Mutations in a minibinder directed at a Cupriavidus DUF2188 protein

The target was a DUF2188 domain-containing protein from Cupriavidus, possibly represented here by a single domain. Its binding site spanned a helix, the neighbouring strands and nearby loops. All structures and effects on binding were computed rather than measured.

Target sequence: MSGDIHVLPHGSEWAIAIEGTGTRTRYQTREAAIDIVTQLAKRTRAELLIHGRDGQIHERSTFGHGSPHTRG

Starting binder sequence: PSKREMIAELKEIIEKFKEARRAFESGEASRAETQAEIRRLVGEGVDVNADFVMANLKHGRGDPELNEEIQELLEEAFARAFALRDLIAQ

Co-folded model of the target and the binder:
């Protein structure tokens, strides 16, 4: 989805890629990347998708994008 | 803000990280004061990052030289944040 934020392995580092922007920023560790993108996703109200070393999505978090229908 | 304003803001944030490091290294700032300053400056950097993302989503990627500079400044700002966080954790 446009604006979705991915945290992906990038060689020995980790990259943040944002769909629809063509932008990438790199961080030395997964924890550093997650720290920044969690704050960023809250600000932009984006879905955050965190990948493992295997390339598979291990974690998905939604900020301000969820359906109110499913909330009790 | 415009992309040129984002660049100016990021350069100021980077200078403030340098000042915070000097203050900690000289003993003028405590570990706790430095940690608080890191959190404040990271928050400012994230705000600029969000403005940059939203500008590109709304108006397209245009201005490739400005985009590259902003990406490099964001990487530098956050690298300085983490380096300072590691320094004060020793």
């Amino acid at each position: 989805m446009s604006g979705d934020i991915h945290v992906l392995p990038h060689g020995s580092e980790w990259a943040i890629a944002i769909e629809g922007t063509g932008t990438r920023t790199r961080y030395q560790t997964r924890e550093a990347a997650i720290d920044i993108v969690t704050q960023l996703a809250k600000r932009t109200r984006a879905e955050l998708l965190i990948h493992g070393r295997d390339g598979q999505i291990h974690e998905r978090s939604t900020f301000g994008h969820g359906s109110p229908h499913t909330r009790g | 803000p415009s992309k040129r304003e984002m660049i100016a803001e990021l350069k100021e944030i980077i200078e403030k990280f340098k000042e915070a490091r000097r203050a900690f290294e000289s003993g003028e700032a405590s570990r706790a004061e430095t940690q608080a300053e890191i959190r404040r400056l990271v928050g400012e950097g994230v705000d600029v990052n969000a403005d940059f993302v939203m500008a590109n989503l709304k108006h397209g990627r245009g201005d490739p030289e400005l985009n590259e500079e902003i990406q490099e400044l964001l990487e530098e700002a956050f690298a300085r944040a983490f380096a300072l966080r590691d320094l004060i954790a020793q």

The 90-residue binder faced the target mainly with its second and third helices. Each step mutated the running best, initially the starting design, and was compared with it.

For the R85Y variant, the predicted strength of binding shrank sharply. Arg85, on the binder's third helix, had formed a salt bridge with target Asp35, which neutral tyrosine could not reproduce. No reliable pose emerged, and the mutation was dropped.

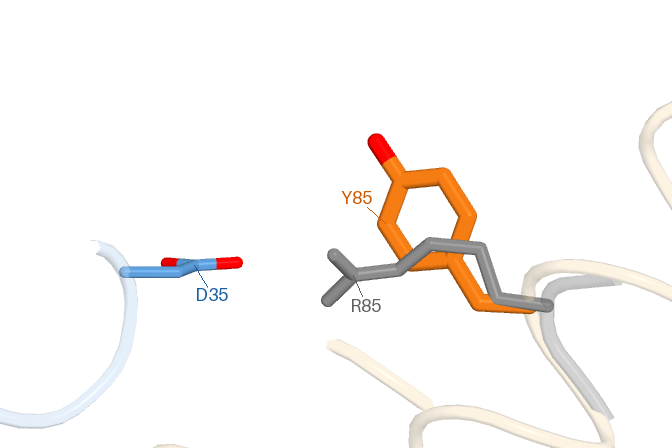
R85Y laid onto the earlier pose near target Asp35, with the old side chain gray, the new one orange and target residues blue. Throughout, dashed lines are the polar contacts of just the one model drawn; the text follows the consensus of the predictions, so the two can differ.

The binder was next altered by E75Q and F82L, and its modelled grip was greatly loosened. On the third helix, binder Glu75 had formed a salt bridge and a backbone hydrogen bond with target Arg26, while binder Phe82 had lain against target Tyr27, Ala32 and Ile36. A charge and an aromatic ring were removed together, and without a dependable pose their effects could not be separated. Neither mutation was kept.

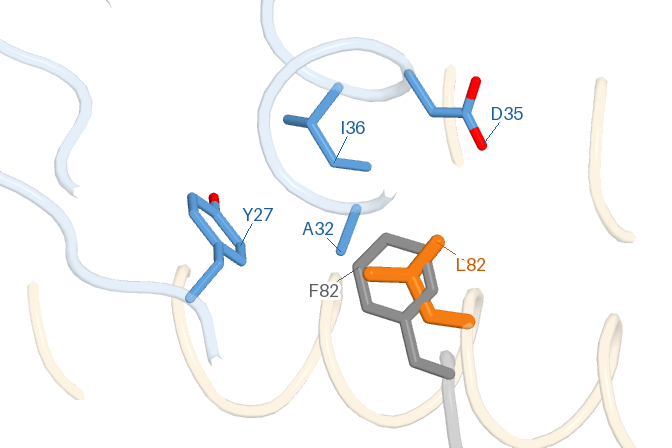
F82L beside target Tyr27, Ala32, Asp35 and Ile36.

The variant carrying V46F and A50E was predicted to bind far less tightly than the running best. On the binder's second helix, Val46 had touched target Gln39 and Leu40, and Ala50 had grazed target Leu40, Arg43 and Thr44. The pose changed, with the phenylalanine reaching target Ile16 and Ile18 and the glutamate pairing with target Arg24 and Arg26. The larger side chains may not have fitted the original arrangement, and both were discarded.

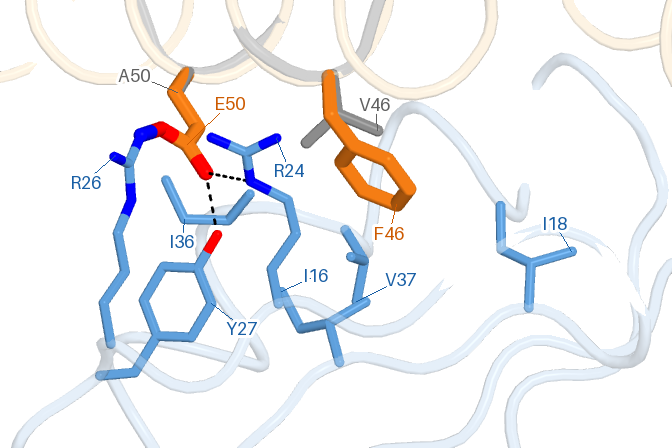
V46F and A50E, with the old binder laid onto the new pose, near target Ile16, Ile18, Arg24, Arg26, Tyr27, Ile36 and Val37.

With R61I, the expected affinity increased. Binder Arg61, in the loop after the second helix, had touched target Thr21 and Gly22, whereas isoleucine touched only Thr21. Arginine had made no salt bridge there, so a compact, uncharged residue may have suited this loop better. The variant became the running best.

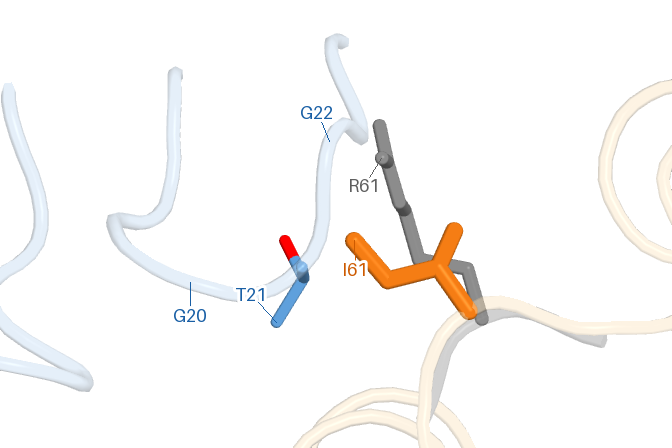
R61I beside target Gly20, Thr21 and Gly22.

For Q71L, the computed strength of binding fell steeply. Gln71, on the binder's third helix, had contacted target Thr23 and Thr25 and hydrogen-bonded to the backbone of target Arg24. Leucine retained only the Thr23 contact and was rejected. An exposed strand edge offers polar backbone groups, which a hydrocarbon side chain cannot satisfy.

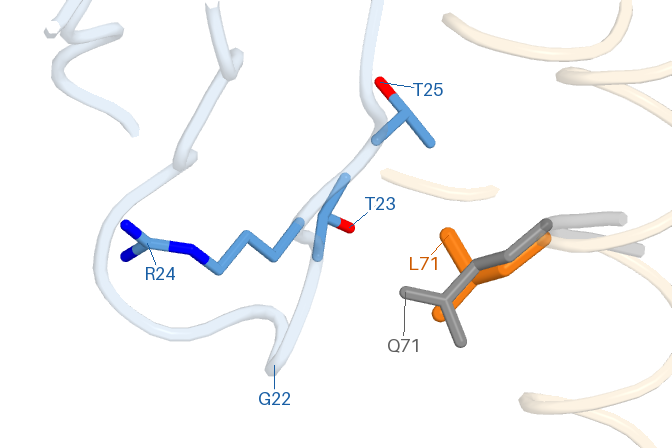
Q71L beside target Gly22, Thr23, Arg24 and Thr25.

Altering the binder by A50G greatly weakened its predicted grip. In the running best, Ala50 rested against target Arg43, but the glycine variant had no well-defined pose. Losing the methyl group may have cost both packing and helix stability, so alanine stayed.

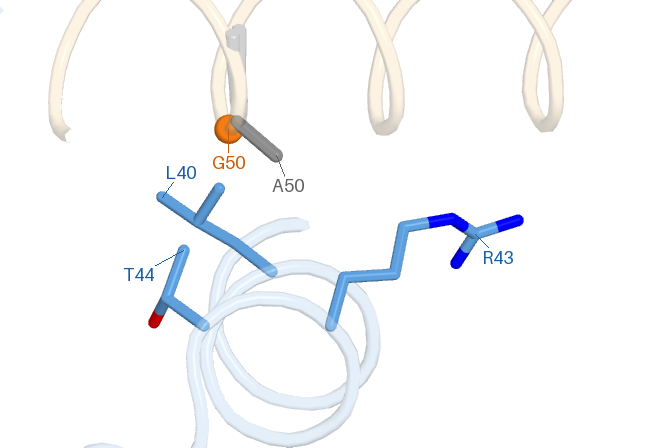
A50G laid onto the earlier pose near target Leu40, Arg43 and Thr44.

The R85W variant was modelled as binding far less tightly than the running best. Like tyrosine, tryptophan lacked the charge to pair with target Asp35, gave no reliable pose and was dropped. Aromatic bulk apparently could not replace the salt bridge.

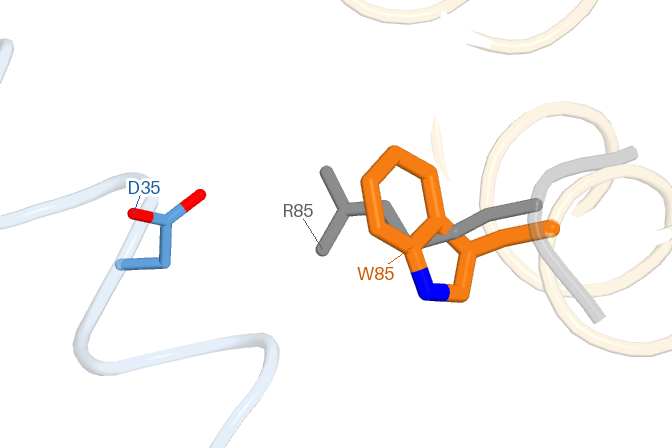
R85W beside target Asp35.

With Q71E and E75A together, predicted affinity decreased greatly. Binder Gln71 and Glu75 had hydrogen-bonded to the backbone of target Arg24 and Arg26, respectively. Glutamate lacks glutamine's hydrogen-bond donor, and alanine offers neither a polar group nor a charge for Arg26. No pose was established, and the pair was discarded without showing which change mattered more.

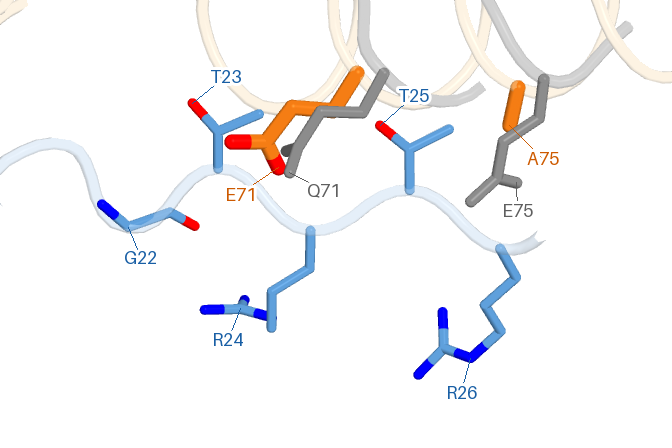
Q71E and E75A beside target Gly22, Thr23, Arg24, Thr25 and Arg26.

For I61P, the computed strength of binding persisted at about the same level. Proline only brushed target Thr21, where isoleucine had packed, while binder Val53 gained contact with target Leu40. This suggested that the earlier gain owed more to removing arginine than to a particular fit of isoleucine. The running best kept Ile61.

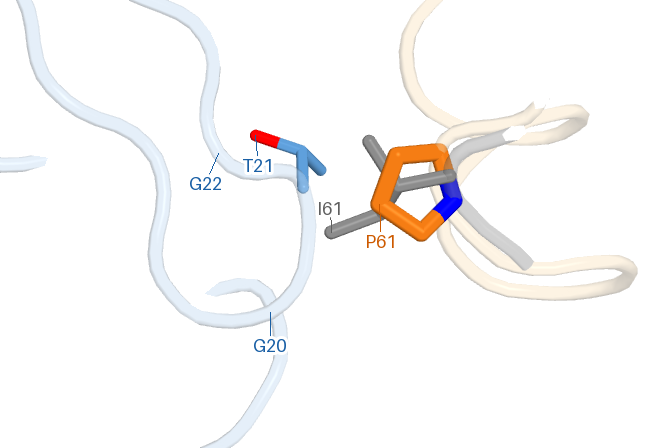
I61P beside target Gly20, Thr21 and Gly22.

The binder was then altered by F78I, which loosened its modelled grip considerably. Phe78, on the binder's third helix, had nestled against target Tyr27 and Ile36. The isoleucine variant could not be placed with confidence and was rejected. A shorter, branched side chain probably filled this space less well than a flat ring.

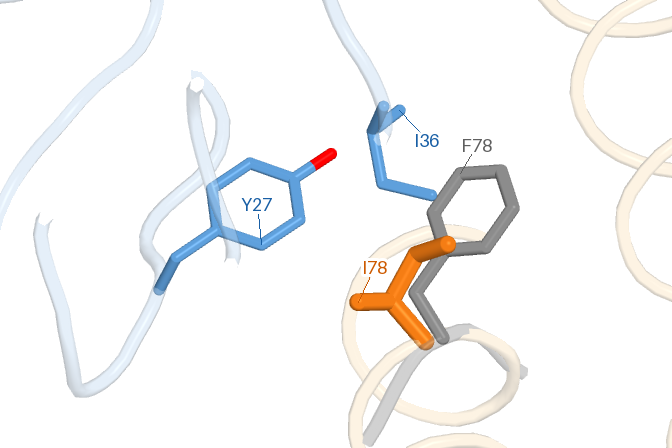
F78I laid onto the earlier pose near target Tyr27 and Ile36.

The variant combining N49W and E75Q was expected to bind less tightly than the running best. Asn49, on the binder's second helix, had touched only target Leu40, while tryptophan also reached target Ile16, Ile18 and Ile36. Binder Gln75 kept the backbone hydrogen bond to target Arg26 but lost the salt bridge, and binder Gln71 lost contact with target Thr25. These losses may have outweighed the added packing, although neither mutation was isolated. Both were dropped.

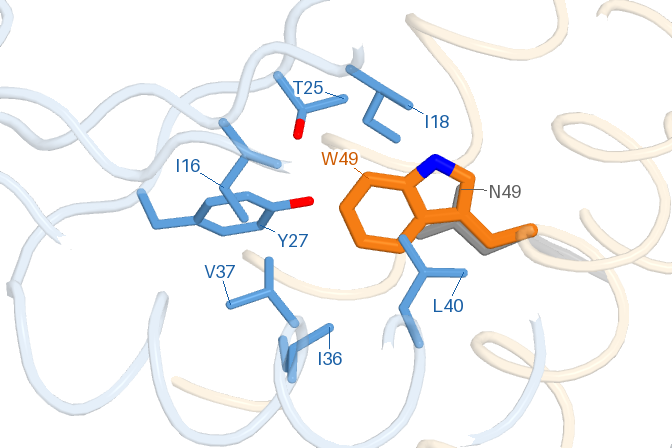
N49W among target Ile16, Ile18, Thr25, Tyr27, Ile36, Val37 and Leu40.

With I38V and M54E, predicted affinity rose. Both lay on the binder's second helix. Position 38 had no steady target contact before or after, and glutamate gave up the contact that Met54 had made with target Thr44. The contacts did not explain the gain, and neither mutation could be credited alone. Both entered the running best.

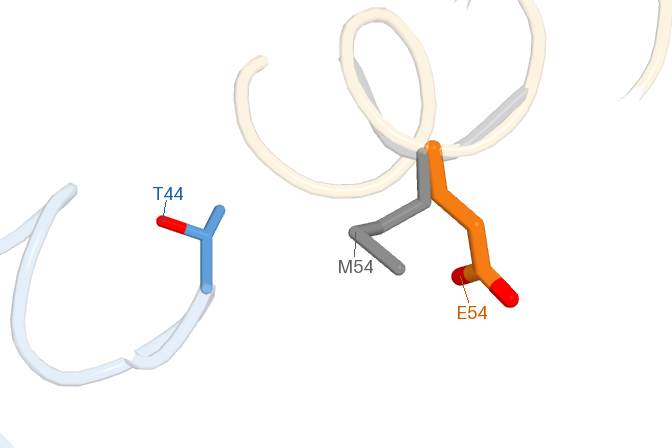
M54E beside target Thr44.

For F78W, the modelled strength of binding shrank. Tryptophan preserved the packing against target Tyr27 and Ile36 and added a hydrogen bond to Tyr27, while binder Leu57 gained contact with target Ser2. These additions did not account for the decline, though the larger ring may have fitted less comfortably. Phenylalanine was retained.

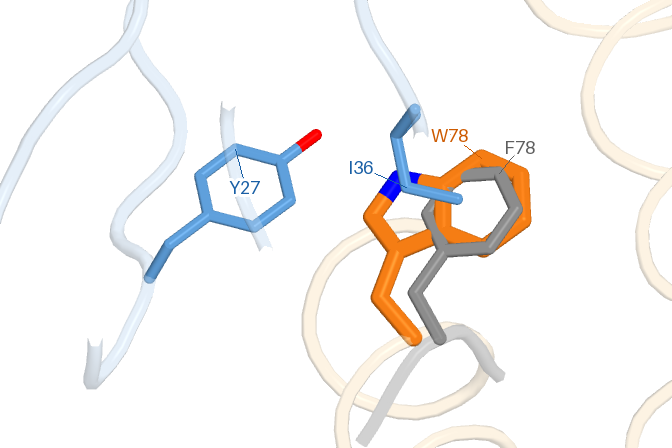
F78W beside target Tyr27 and Ile36.

Altering the binder by N49F tightened its predicted grip. Where asparagine had met only target Leu40, phenylalanine also reached target Ile16, Ile18, Thr23 and Ile36. The ring probably filled a largely hydrophobic patch between the target's strands and helix that a small amide had left underused. Although binder Phe82 lost contact with target Tyr27, this variant became the running best.

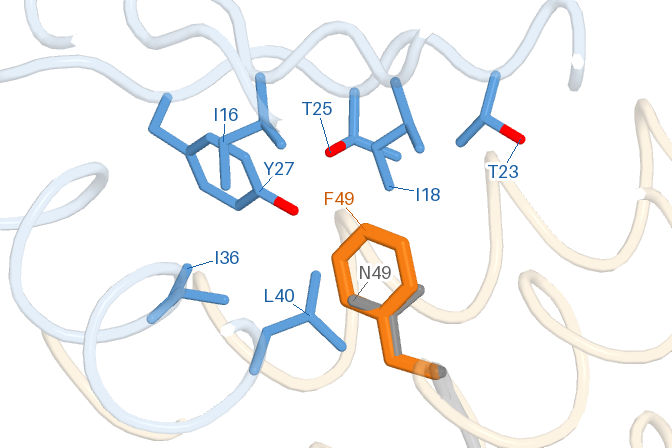
N49F among target Ile16, Ile18, Thr23, Thr25, Tyr27, Ile36 and Leu40.

The variant with F52D and F78V was predicted to bind far less tightly than the running best. It removed the binder's second-helix ring that had covered target Thr23, along with the ring against target Tyr27 and Ile36. No dependable pose remained. Either loss could have been responsible, and neither mutation was carried forward.

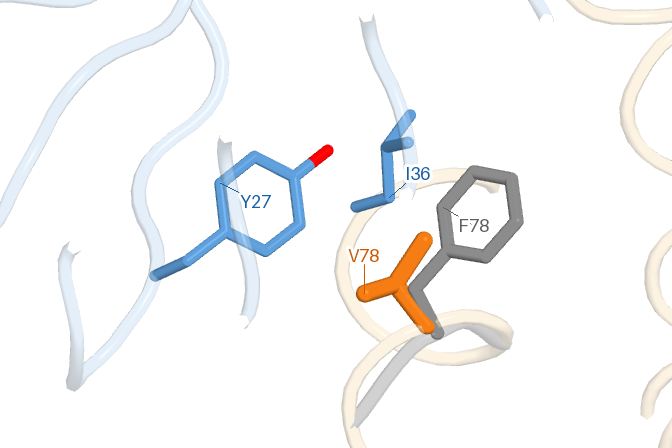
F78V laid onto the earlier pose near target Tyr27 and Ile36.

With E75D, the expected affinity decreased. Aspartate kept the contact with target Thr25 and the backbone hydrogen bond to target Arg26, but lost the salt bridge. Packing also shifted elsewhere, with binder Phe49 leaving target Ile16 for Thr25. Since the charge was unchanged, glutamate's extra reach appeared to matter, and Glu75 stayed.

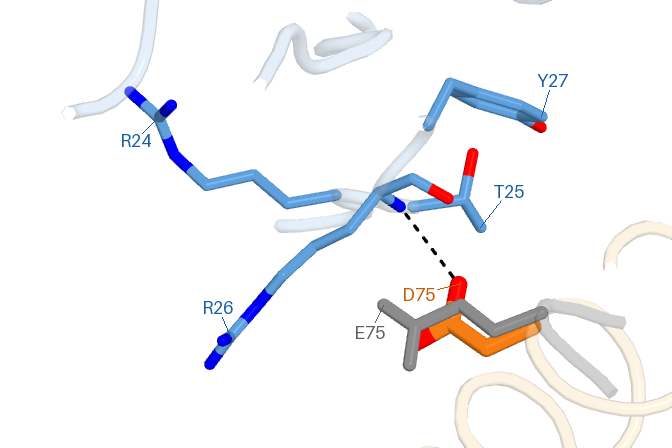
E75D beside target Arg24, Thr25, Arg26 and Tyr27.

For F78L, the computed strength of binding dropped sharply. Leucine still touched target Tyr27 and Ile36, so the contact partners alone did not explain the result. Together with the other replacements there, it suggested a need for an aromatic ring of phenylalanine's size. The mutation was rejected.

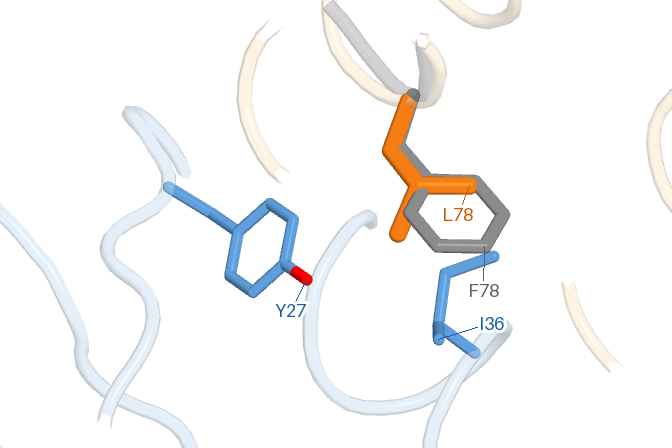
F78L beside target Tyr27 and Ile36.

The binder was altered by L57K, and its modelled grip loosened. Leu57, on the binder's second helix, had packed against target Gly3, Gly20 and Thr21, whereas lysine merely skimmed Gly3 and Thr21. Binder Asn56 gained a hydrogen bond to target Thr23, but this did not compensate. The glycine-rich surface seemed to prefer a nonpolar cover, and leucine was kept.

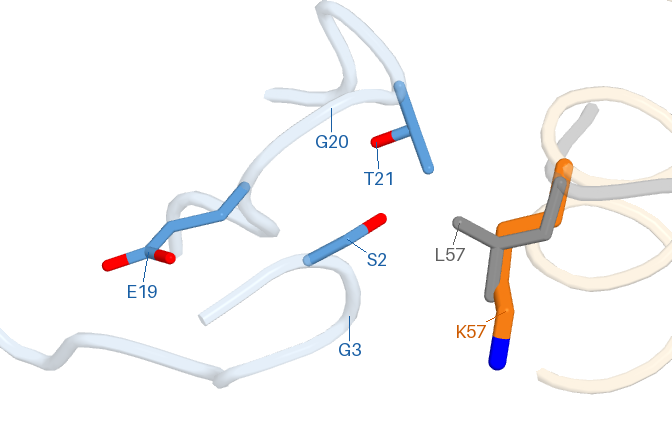
L57K beside target Ser2, Gly3, Glu19, Gly20 and Thr21.

The variant bearing E54P and I61V was expected to bind far less tightly than the running best. Binder Glu54 had only grazed target Arg43 and Thr44, and binder Ile61 had touched target Thr21; neither replacement made steady contact. Binder Leu57 also lost target Gly3, although binder Asn56 gained a hydrogen bond to target Thr23. Proline may have distorted the second helix, but its effect was not isolated. Both mutations were discarded.

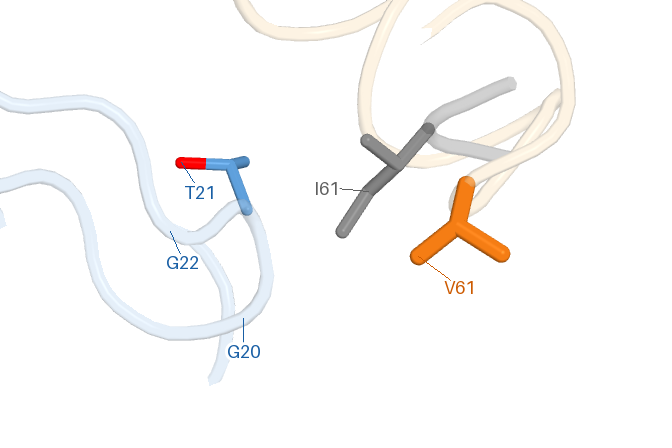
I61V beside target Gly20, Thr21 and Gly22.

The best design overall carried I38V, N49F, M54E and R61I. It had a confidently modelled interface and was predicted to bind far better than the starting design.

Final binder sequence: PSKREMIAELKEIIEKFKEARRAFESGEASRAETQAEVRRLVGEGVDVFADFVEANLKHGIGDPELNEEIQELLEEAFARAFALRDLIAQ

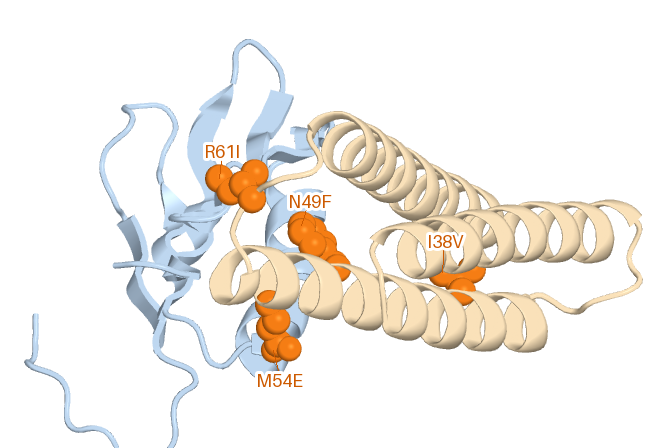
The final complex, with the target pale blue, the binder pale orange and side chains differing from the start shown as orange spheres.

For this target, the predictions favored a hydrophobic centre, with binder Phe49 among target Ile16, Ile18, Ile36 and Leu40, and binder Phe78 against target Tyr27 and Ile36. Binder Val46, Phe52, Val53 and Phe82 extended this packing, though none was tested alone. Towards the target's glycine-rich loop, the predictions favored binder Leu57 and an uncharged isoleucine or proline at binder position 61.

Around this centre, they favored polar side chains of suitable length and charge: binder Gln71 and Glu75 for the backbone of target Arg24 and Arg26, with Glu75 also reaching the Arg26 side chain, and binder Arg85 for target Asp35. Binder Asp47 paired with target Arg43 but was never varied. Binder changes to avoid, on these predictions, were aliphatic or larger residues at 78, aromatics at 85, leucine at 71, a shorter acid at 75, lysine at 57 and glycine at 50.